What a Mixed Patch on Glutaredoxin Asks of a Nanobody

How does one small protein hold a surface that is greasy in one place and charged in the next? That is the problem posed by this site on glutaredoxin, an enzyme that uses glutathione in thiol-disulfide chemistry. Prolines, leucines and phenylalanines offer nonpolar contact, while lysines and arginines beside them call for negative or polar partners. A binder must satisfy both without crowding either.

Every structure and every outcome below is computed, and nothing has been measured. The binder is a nanobody, and residues are numbered sequentially along each chain.

Target, glutaredoxin: MATSDRIRALVTDNEIVVFMKGVPAAPQCGFSAGVVKVLDAIGRPYVGVNVLDDPFLREGIKEYSDWPTLPQVYVRGEFIGGCDIVRDMYAAGELQALLAGQSA
Starting binder: QVQLVESGGGLVQAGASLRLSCAASGSIDDSSIDSMGWYRQAPGKQRELVAAIIARDGTPNYADSVKGRFTISRDRAKNMVYLQMNSLKPEDTAVYYCNFNYTYGYGDSESWGQGTQVTVSS

A model of the two together, with the target as the first chain:
């Protein structure tokens, strides 16, 4: 299975996915920890995928999103952003609105 | 901060073997290294990951196209990473690049070599 097919399956089969360094219980960098903090505050189920265990996934996720860094957050199959964007969306209430399904 | 220099490329016939070497120098903080690997880029194609070692446990990972033919290894004492390439095919023709990935505090970092050419004639 191609790496892009694996990524597509993960992000379409789960409402919220974060590709990160480490796991939600033990983030391995500050940016990944920052995203986990936001997602835990939201309180919805999410899937954390540790790219440090899979170099092909780490490289593949950067190509998939055309975004060069980790972490990467996906909501309902769409790339939302990394740590800074997700924190800003949370502070503005925009992430909460997105997860509540407040699009027409 | 880390400099990487590849060597061992060349022109060979299909079926031959080559061993690529990557020499790492400079300030190397081994605890910050996530993975070490080899990428390749053929003319007109995107660079692709060929093989990588997870630094924490030494686990090798390979692209499907090279499994069973290529072996990645590390000599930590010499700061070397190797790619043994057996049963070479014309499709393996590319510039091969060594890469180290790091985590420092909050962010990502990586180092790249300048590349070594591998050409496999049929």
């Amino acid at each position: 299975m191609a790496t892009s097919d694996r990524i597509r399956a993960l992000v379409t089969d789960n409402e919220i996915v974060v590709f990160m360094k480490g796991v939600p219980a033990a983030p391995q960098c500050g940016f990944s920890a920052g995203v986990v903090k936001v997602l835990d505050a939201i309180g919805r189920p999410y899937v954390g995928v540790n790219v440090l265990d899979d170099p092909f996934l780490r490289e593949g996720i950067k190509e998939y999103s055309d975004w060069p860094t980790l972490p990467q957050v996906y909501v309902r199959g769409e790339f939302i952003g990394g740590c800074d964007i997700v924190r800003d969306m949370y502070a503005a209430g925009e992430l909460q609105a997105l997860l509540a399904g407040q699009s027409a | 901060q880390v400099q990487l220099v590849e060597s061992g490329g060349g022109l060979v016939q299909a079926g031959a073997s080559l061993r690529l070497s990557c020499a790492a120098s400079g300030s190397i903080d081994d605890s910050s290294i996530d993975s070490m690997g080899w990428y390749r880029q053929a003319p007109g194609k995107q660079r692709e990951l060929v093989a990588a070692i997870i630094a924490r446990d030494g686990t090798p990972n390979y692209a499907d196209s090279v499994k069973g033919r290529f072996t990645i290894s590390r000599d930590r004492a010499k700061n070397m990473v190797y790619l043994q390439m057996n049963s070479l095919k014309p499709e393996d023709t590319a510039v091969y690049y060594c890469n180290f990935n790091y985590t420092y505090g909050y962010g990502d970092s990586e180092s790249w070599g300048q590349g070594t050419q591998v050409t496999v004639s049929s």

In the starting model, the binder's Asp34, in CDR1, and Asp108, in CDR3, each form salt bridges with the target's Lys21 and Arg58. The binder's Ala52 and Ile54, in CDR2, lie against the target's Pro55, and its Tyr106, in CDR3, covers the target's Gly30 and Phe31. This design is the first current lead.

Take D34T + N101A + T103S + Y106K, one swap in CDR1 and three in CDR3. Does the set sacrifice predicted binding strength?
Result: Yes, some predicted strength is sacrificed, and the current lead stays. Asp34 loses its salt bridges to the target's Lys21 and Arg58; Thr34 keeps only a hydrogen bond to Arg58. Ala101 hardly reaches Arg58, and Ser103 meets Lys21 through its backbone alone. Lys106 gains a salt bridge with the target's Asp84. Losing a negative charge beside two basic residues probably hurts, but the swaps came together, so none can be blamed alone.

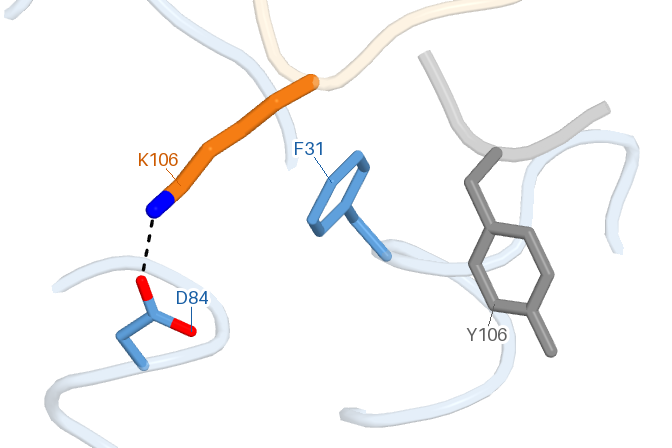
Y106K, with the old binder laid onto the new pose, near the target's Phe31 and Asp84; the old side chain is gray, the new one orange and the target's residues blue. The close-ups each come from a single predicted structure, whose polar contacts are dashed; some don't hold up in repeat predictions, and the text doesn't count them.

Now D34F alone, in CDR1. Is an aromatic ring here a favourable change for predicted binding?
Result: No, it is predicted to be strongly unfavourable, and the current lead stays. Asp34 had paired with the target's Lys21 and Arg58. Phe34 rests on the target's Leu52, Pro55 and Arg58 instead, and the binder's Thr103 loses its hydrogen bond to Lys21. The likely reason is that a neutral ring cannot replace the lost charge pairing.

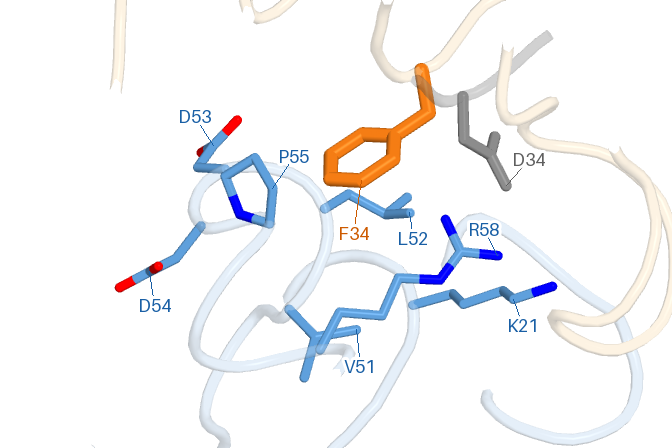
D34F beside the target's Lys21, Leu52, Pro55 and Arg58.

Next comes Y106L, in CDR3. Does the variant gain or lose predicted affinity against the current lead?
Result: Neither; predicted affinity is about the same, and the current lead stays. Tyr106 lies over the target's Gly30 and Phe31. Leu106 covers the same pair and adds backbone hydrogen bonds to both. Perhaps one nonpolar surface simply stands in for another.

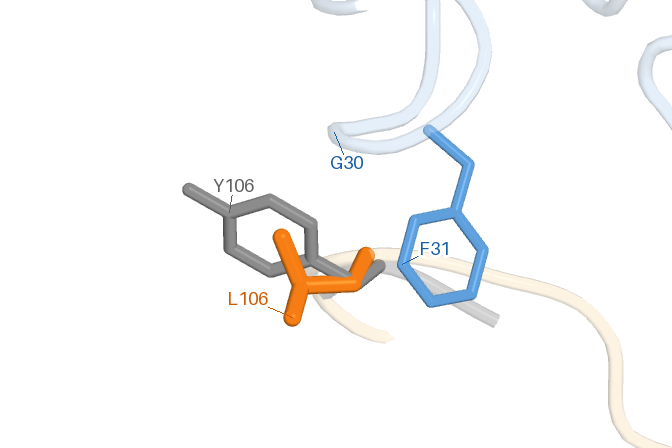
Y106L at the target's Gly30 and Phe31.

Consider D108S, also in CDR3. Does trading this acid for a small polar residue sacrifice predicted strength?
Result: No, predicted strength is roughly preserved, though the current lead is not replaced. Asp108 had salt bridges to the target's Lys21 and Arg58 and a hydrogen bond to the backbone of Leu70. Ser108 keeps just one hydrogen bond, to Lys21. On paper that is a real loss, and the contacts do not explain why the outcome is level.

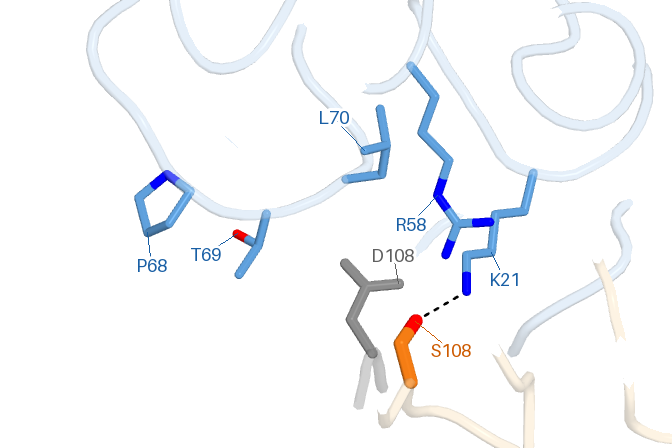
D108S near the target's Lys21, Arg58 and Leu70.

Back to position 106, with Y106D. Is a short acid favourable here for predicted binding?
Result: Neutral, predicted to be neither favourable nor harmful, so the current lead stays. Tyr106 touched the target's Gly30 and Phe31; Asp106 touches only Phe31. Elsewhere, the binder's Asp108 picks up a salt bridge with the target's Lys62, which may offset the smaller contact.

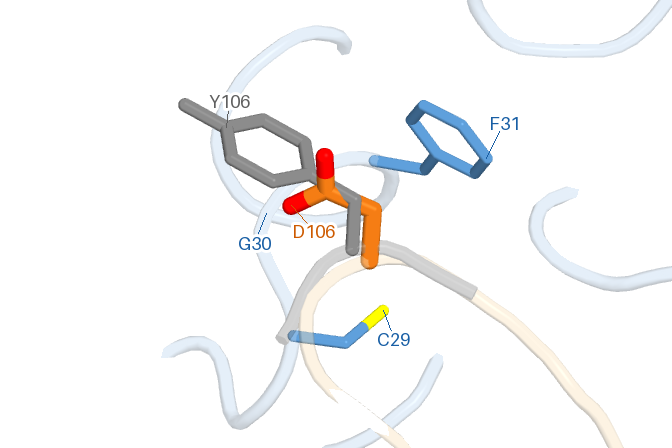
Y106D beside the target's Gly30 and Phe31.

Now A52I, in CDR2, where a small side chain becomes a branched, larger one. Does it gain or lose predicted affinity?
Result: It loses predicted affinity by a wide margin, and the current lead stays. Ala52 sits against the target's Pro55. With Ile52 the model no longer places the binder reliably, so there are no new contacts to read. A plausible inference is that the added bulk does not fit.

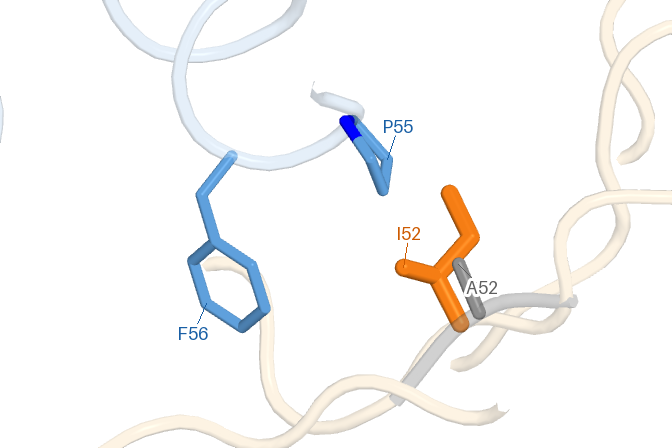
A52I near the target's Pro55 and Phe56.

Position 106 again, with Y106E, a longer acid. Does it sacrifice predicted strength?
Result: No, predicted strength is preserved, and the current lead stays. Glu106 still covers the target's Gly30 and Phe31, as Tyr106 did, and adds a backbone hydrogen bond with Phe31. The binder's neighbouring Gly105 loses its backbone bond with Gly30. The gain and the loss may roughly cancel.

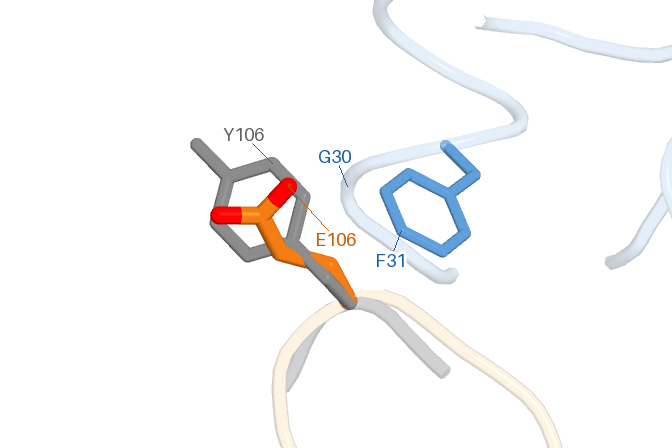
Y106E at the target's Gly30 and Phe31.

This step joins D29S + S32R + S35F, all in CDR1, with S109A in CDR3. Is the set favourable for predicted binding?
Result: Yes, it is predicted to be favourable, and this design becomes the current lead. Ser35 hardly met the target's Arg58; Phe35 lies across Leu52, Pro55 and Arg58. Ser32 had no steady contact, while Arg32 makes a hydrogen bond to the backbone of the target's Gln28. Positions 29 and 109 touch nothing steadily before or after. The binder's Asp34 gives up its salt bridge to Arg58. Added nonpolar contact from Phe35 may help, but this step cannot separate the four swaps.

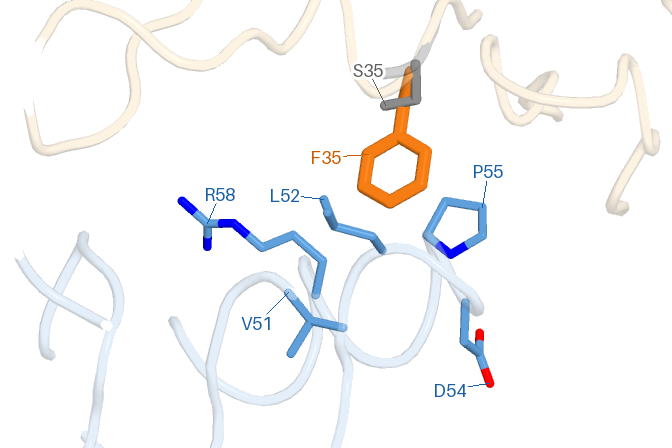
S35F against the target's Leu52, Pro55 and Arg58.

One of those four can now be tested by itself. With R32T, does the variant gain or lose predicted affinity against the new lead?
Result: It loses predicted affinity, and the current lead stays. Arg32 had its hydrogen bond to the backbone of the target's Gln28; Thr32 has no steady contact. The binder's Phe35 also slips off the target's Leu52. The shorter side chain probably cannot reach as far, which suggests that Arg32 earns its place.

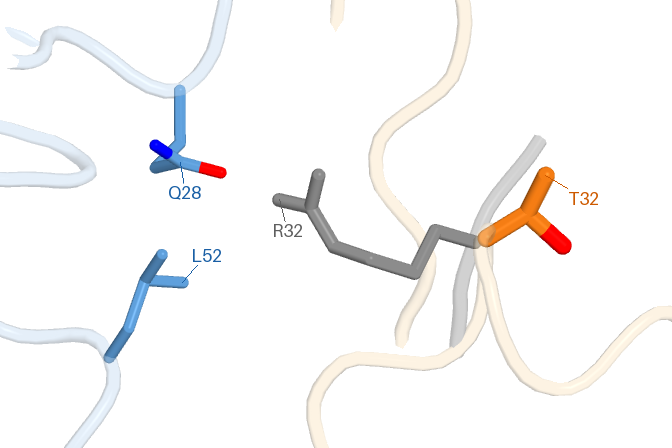
R32T near the target's Gln28 and Leu52.

Try Y102K, in CDR3. Does a positive charge here sacrifice predicted strength?
Result: Yes, a great deal of it is predicted to go, and the current lead stays. Tyr102 only grazes the target's Lys21. Lys102 has a backbone hydrogen bond to Arg58, yet the binder's Thr103 loses its bond to Lys21 and its Tyr106 loses one to Gly30. A likely reason is that another positive charge is unwelcome beside Lys21 and Arg58.

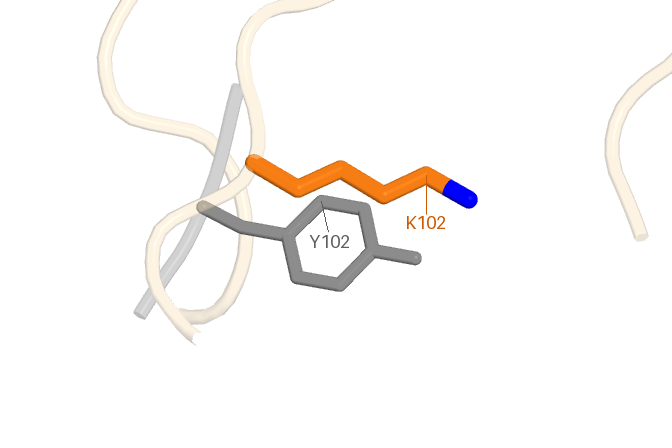
Y102K, with no target residue close enough to be drawn.

On to I54T, in CDR2. Is a smaller, more polar side chain favourable for predicted binding?
Result: No, it is predicted to be unfavourable, and the current lead stays. Ile54 rests firmly on the target's Asp53 and Pro55, whereas Thr54 makes only faint contact with them and with Leu52. Less nonpolar surface against the proline is the probable cost.

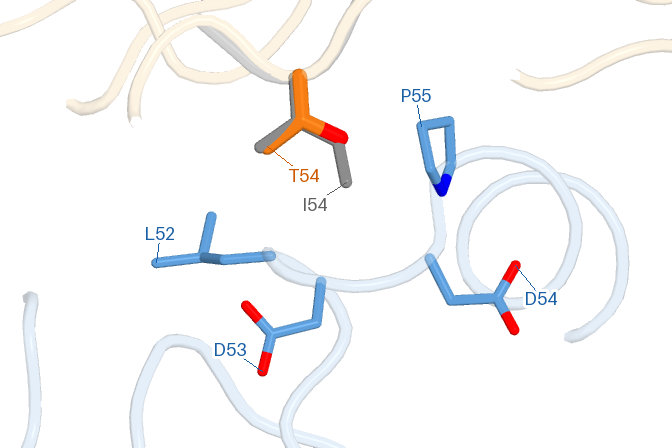
I54T near the target's Leu52, Asp53 and Pro55.

Now T103S, in CDR3, which removes a single methyl group. Does predicted affinity rise or fall?
Result: It falls sharply in the prediction, and the current lead stays. Thr103 has a hydrogen bond to the target's Lys21, and Ser103 scarcely touches it. The binder's Tyr106 also loses its backbone bonds with Gly30 and Phe31, and its Phe35 leaves Leu52. Serine can still hydrogen bond, so the contacts show what is lost but not why so small a swap costs so much.

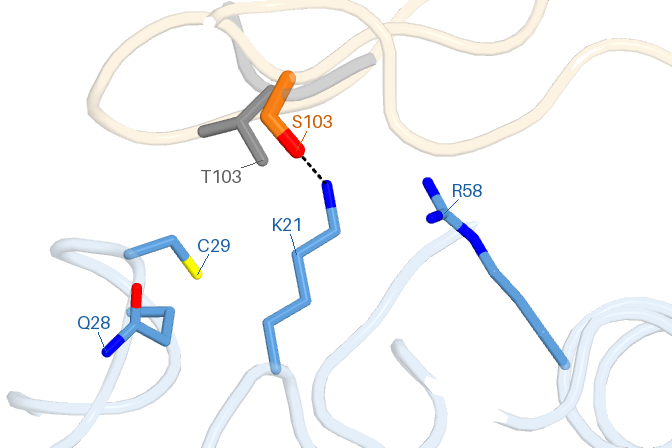
T103S near the target's Lys21 and Arg58.

Next, F35E + T103Y + Y106L + D108L, one swap in CDR1 and three in CDR3. Does the set sacrifice predicted strength?
Result: Yes, heavily in the prediction, and the current lead stays. Before, Phe35 covered the target's Leu52, Pro55 and Arg58, Thr103 bonded to Lys21, Tyr106 held Gly30 and Phe31, and Asp108 paired with Lys21 and Arg58. Afterwards the model gives no dependable placement, so the new contacts are unknown and no single swap can be blamed.

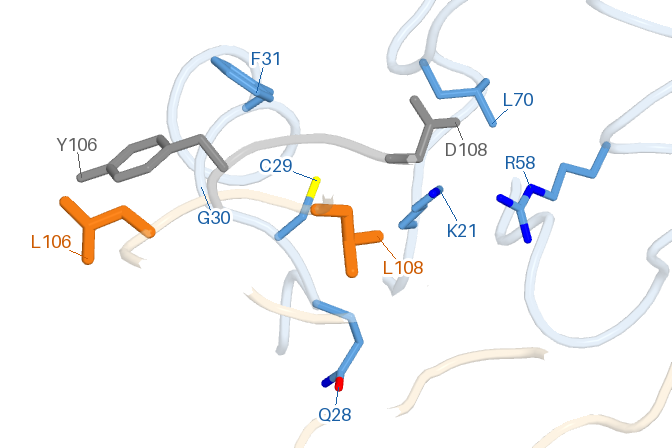
D108L and Y106L near the target's Lys21, Arg58, Gly30 and Phe31.

Return to CDR2 with I54Y. Is a large aromatic side chain favourable here?
Result: No, it is predicted to be very unfavourable, and the current lead stays. Ile54 sits on the target's Asp53 and Pro55; with Tyr54 the binder is no longer placed dependably. The ring may simply be too big for the space.

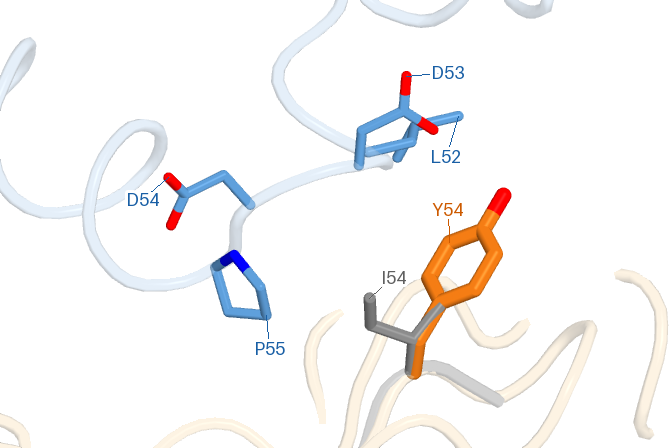
I54Y near the target's Asp53 and Pro55.

Y106L returns, now on the current lead rather than the starting design. Does it gain or lose predicted affinity?
Result: It gains predicted affinity, and this variant becomes the current lead. Tyr106 and Leu106 show the same contacts: both cover the target's Gly30 and Phe31 and share backbone hydrogen bonds with them. The contacts therefore do not explain the gain. The same swap came out level on the starting design, so the surroundings seem to matter.

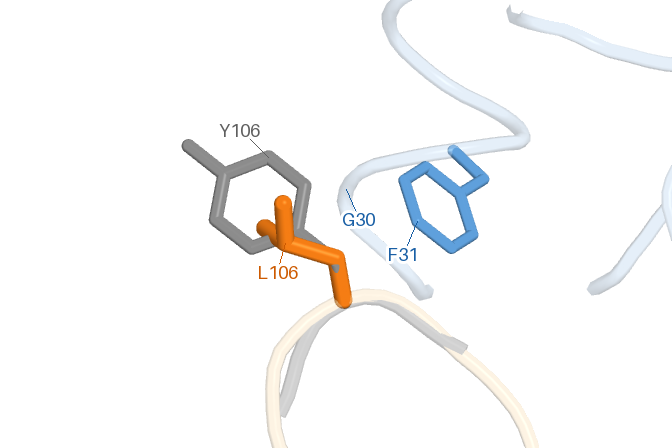
Y106L at the target's Gly30 and Phe31, in the later design.

Then N101D, in CDR3. Does placing an acid here sacrifice predicted strength?
Result: No, predicted strength improves, and this variant becomes the current lead. Asn101 only brushes the target's Lys21 and Arg58, while Asp101 forms a salt bridge with Arg58. Opposite charges meeting is the likely reason.

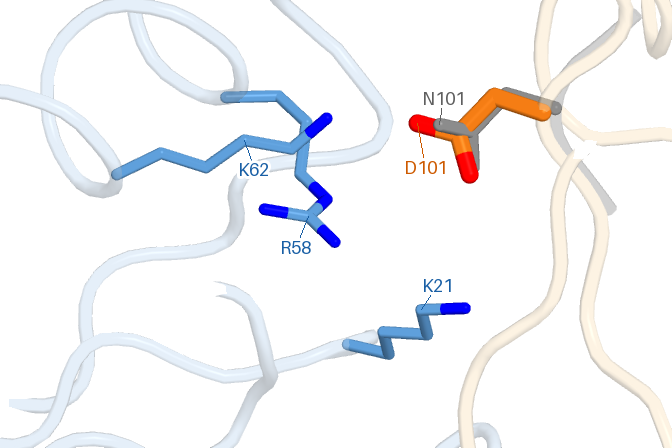
N101D near the target's Lys21, Arg58 and Lys62.

The best design overall is therefore the starting binder with D29S + S32R + S35F + S109A + Y106L + N101D. It is predicted to be far better than the start.

Final binder: QVQLVESGGGLVQAGASLRLSCAASGSISDSRIDFMGWYRQAPGKQRELVAAIIARDGTPNYADSVKGRFTISRDRAKNMVYLQMNSLKPEDTAVYYCNFDYTYGLGDAESWGQGTQVTVSS

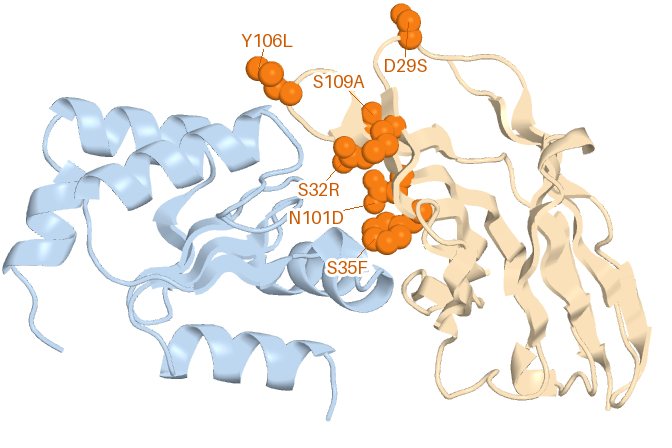
The whole final complex, with the target pale blue, the binder pale orange and the side chains that differ from the start shown as orange spheres.

What, then, does this target want? Near its Lys21 and Arg58, the predictions favor negative charge: keep Asp34 and Asp101 on the binder, and avoid Lys102. Asp108 pairs with both basic residues too, but D108S came out level, so its value is less certain. Thr103 should stay, since even serine is predicted to cost dearly. Around the target's Pro55, the predictions favor snug nonpolar contact: small Ala52 and mid-sized Ile54, not bulkier or more polar replacements. Phe35 looks useful against Leu52 and Pro55, though it was never tested alone. Arg32, reaching the backbone of Gln28, is better supported. Position 106, over Gly30 and Phe31, is tolerant, and leucine is favored only in the later design.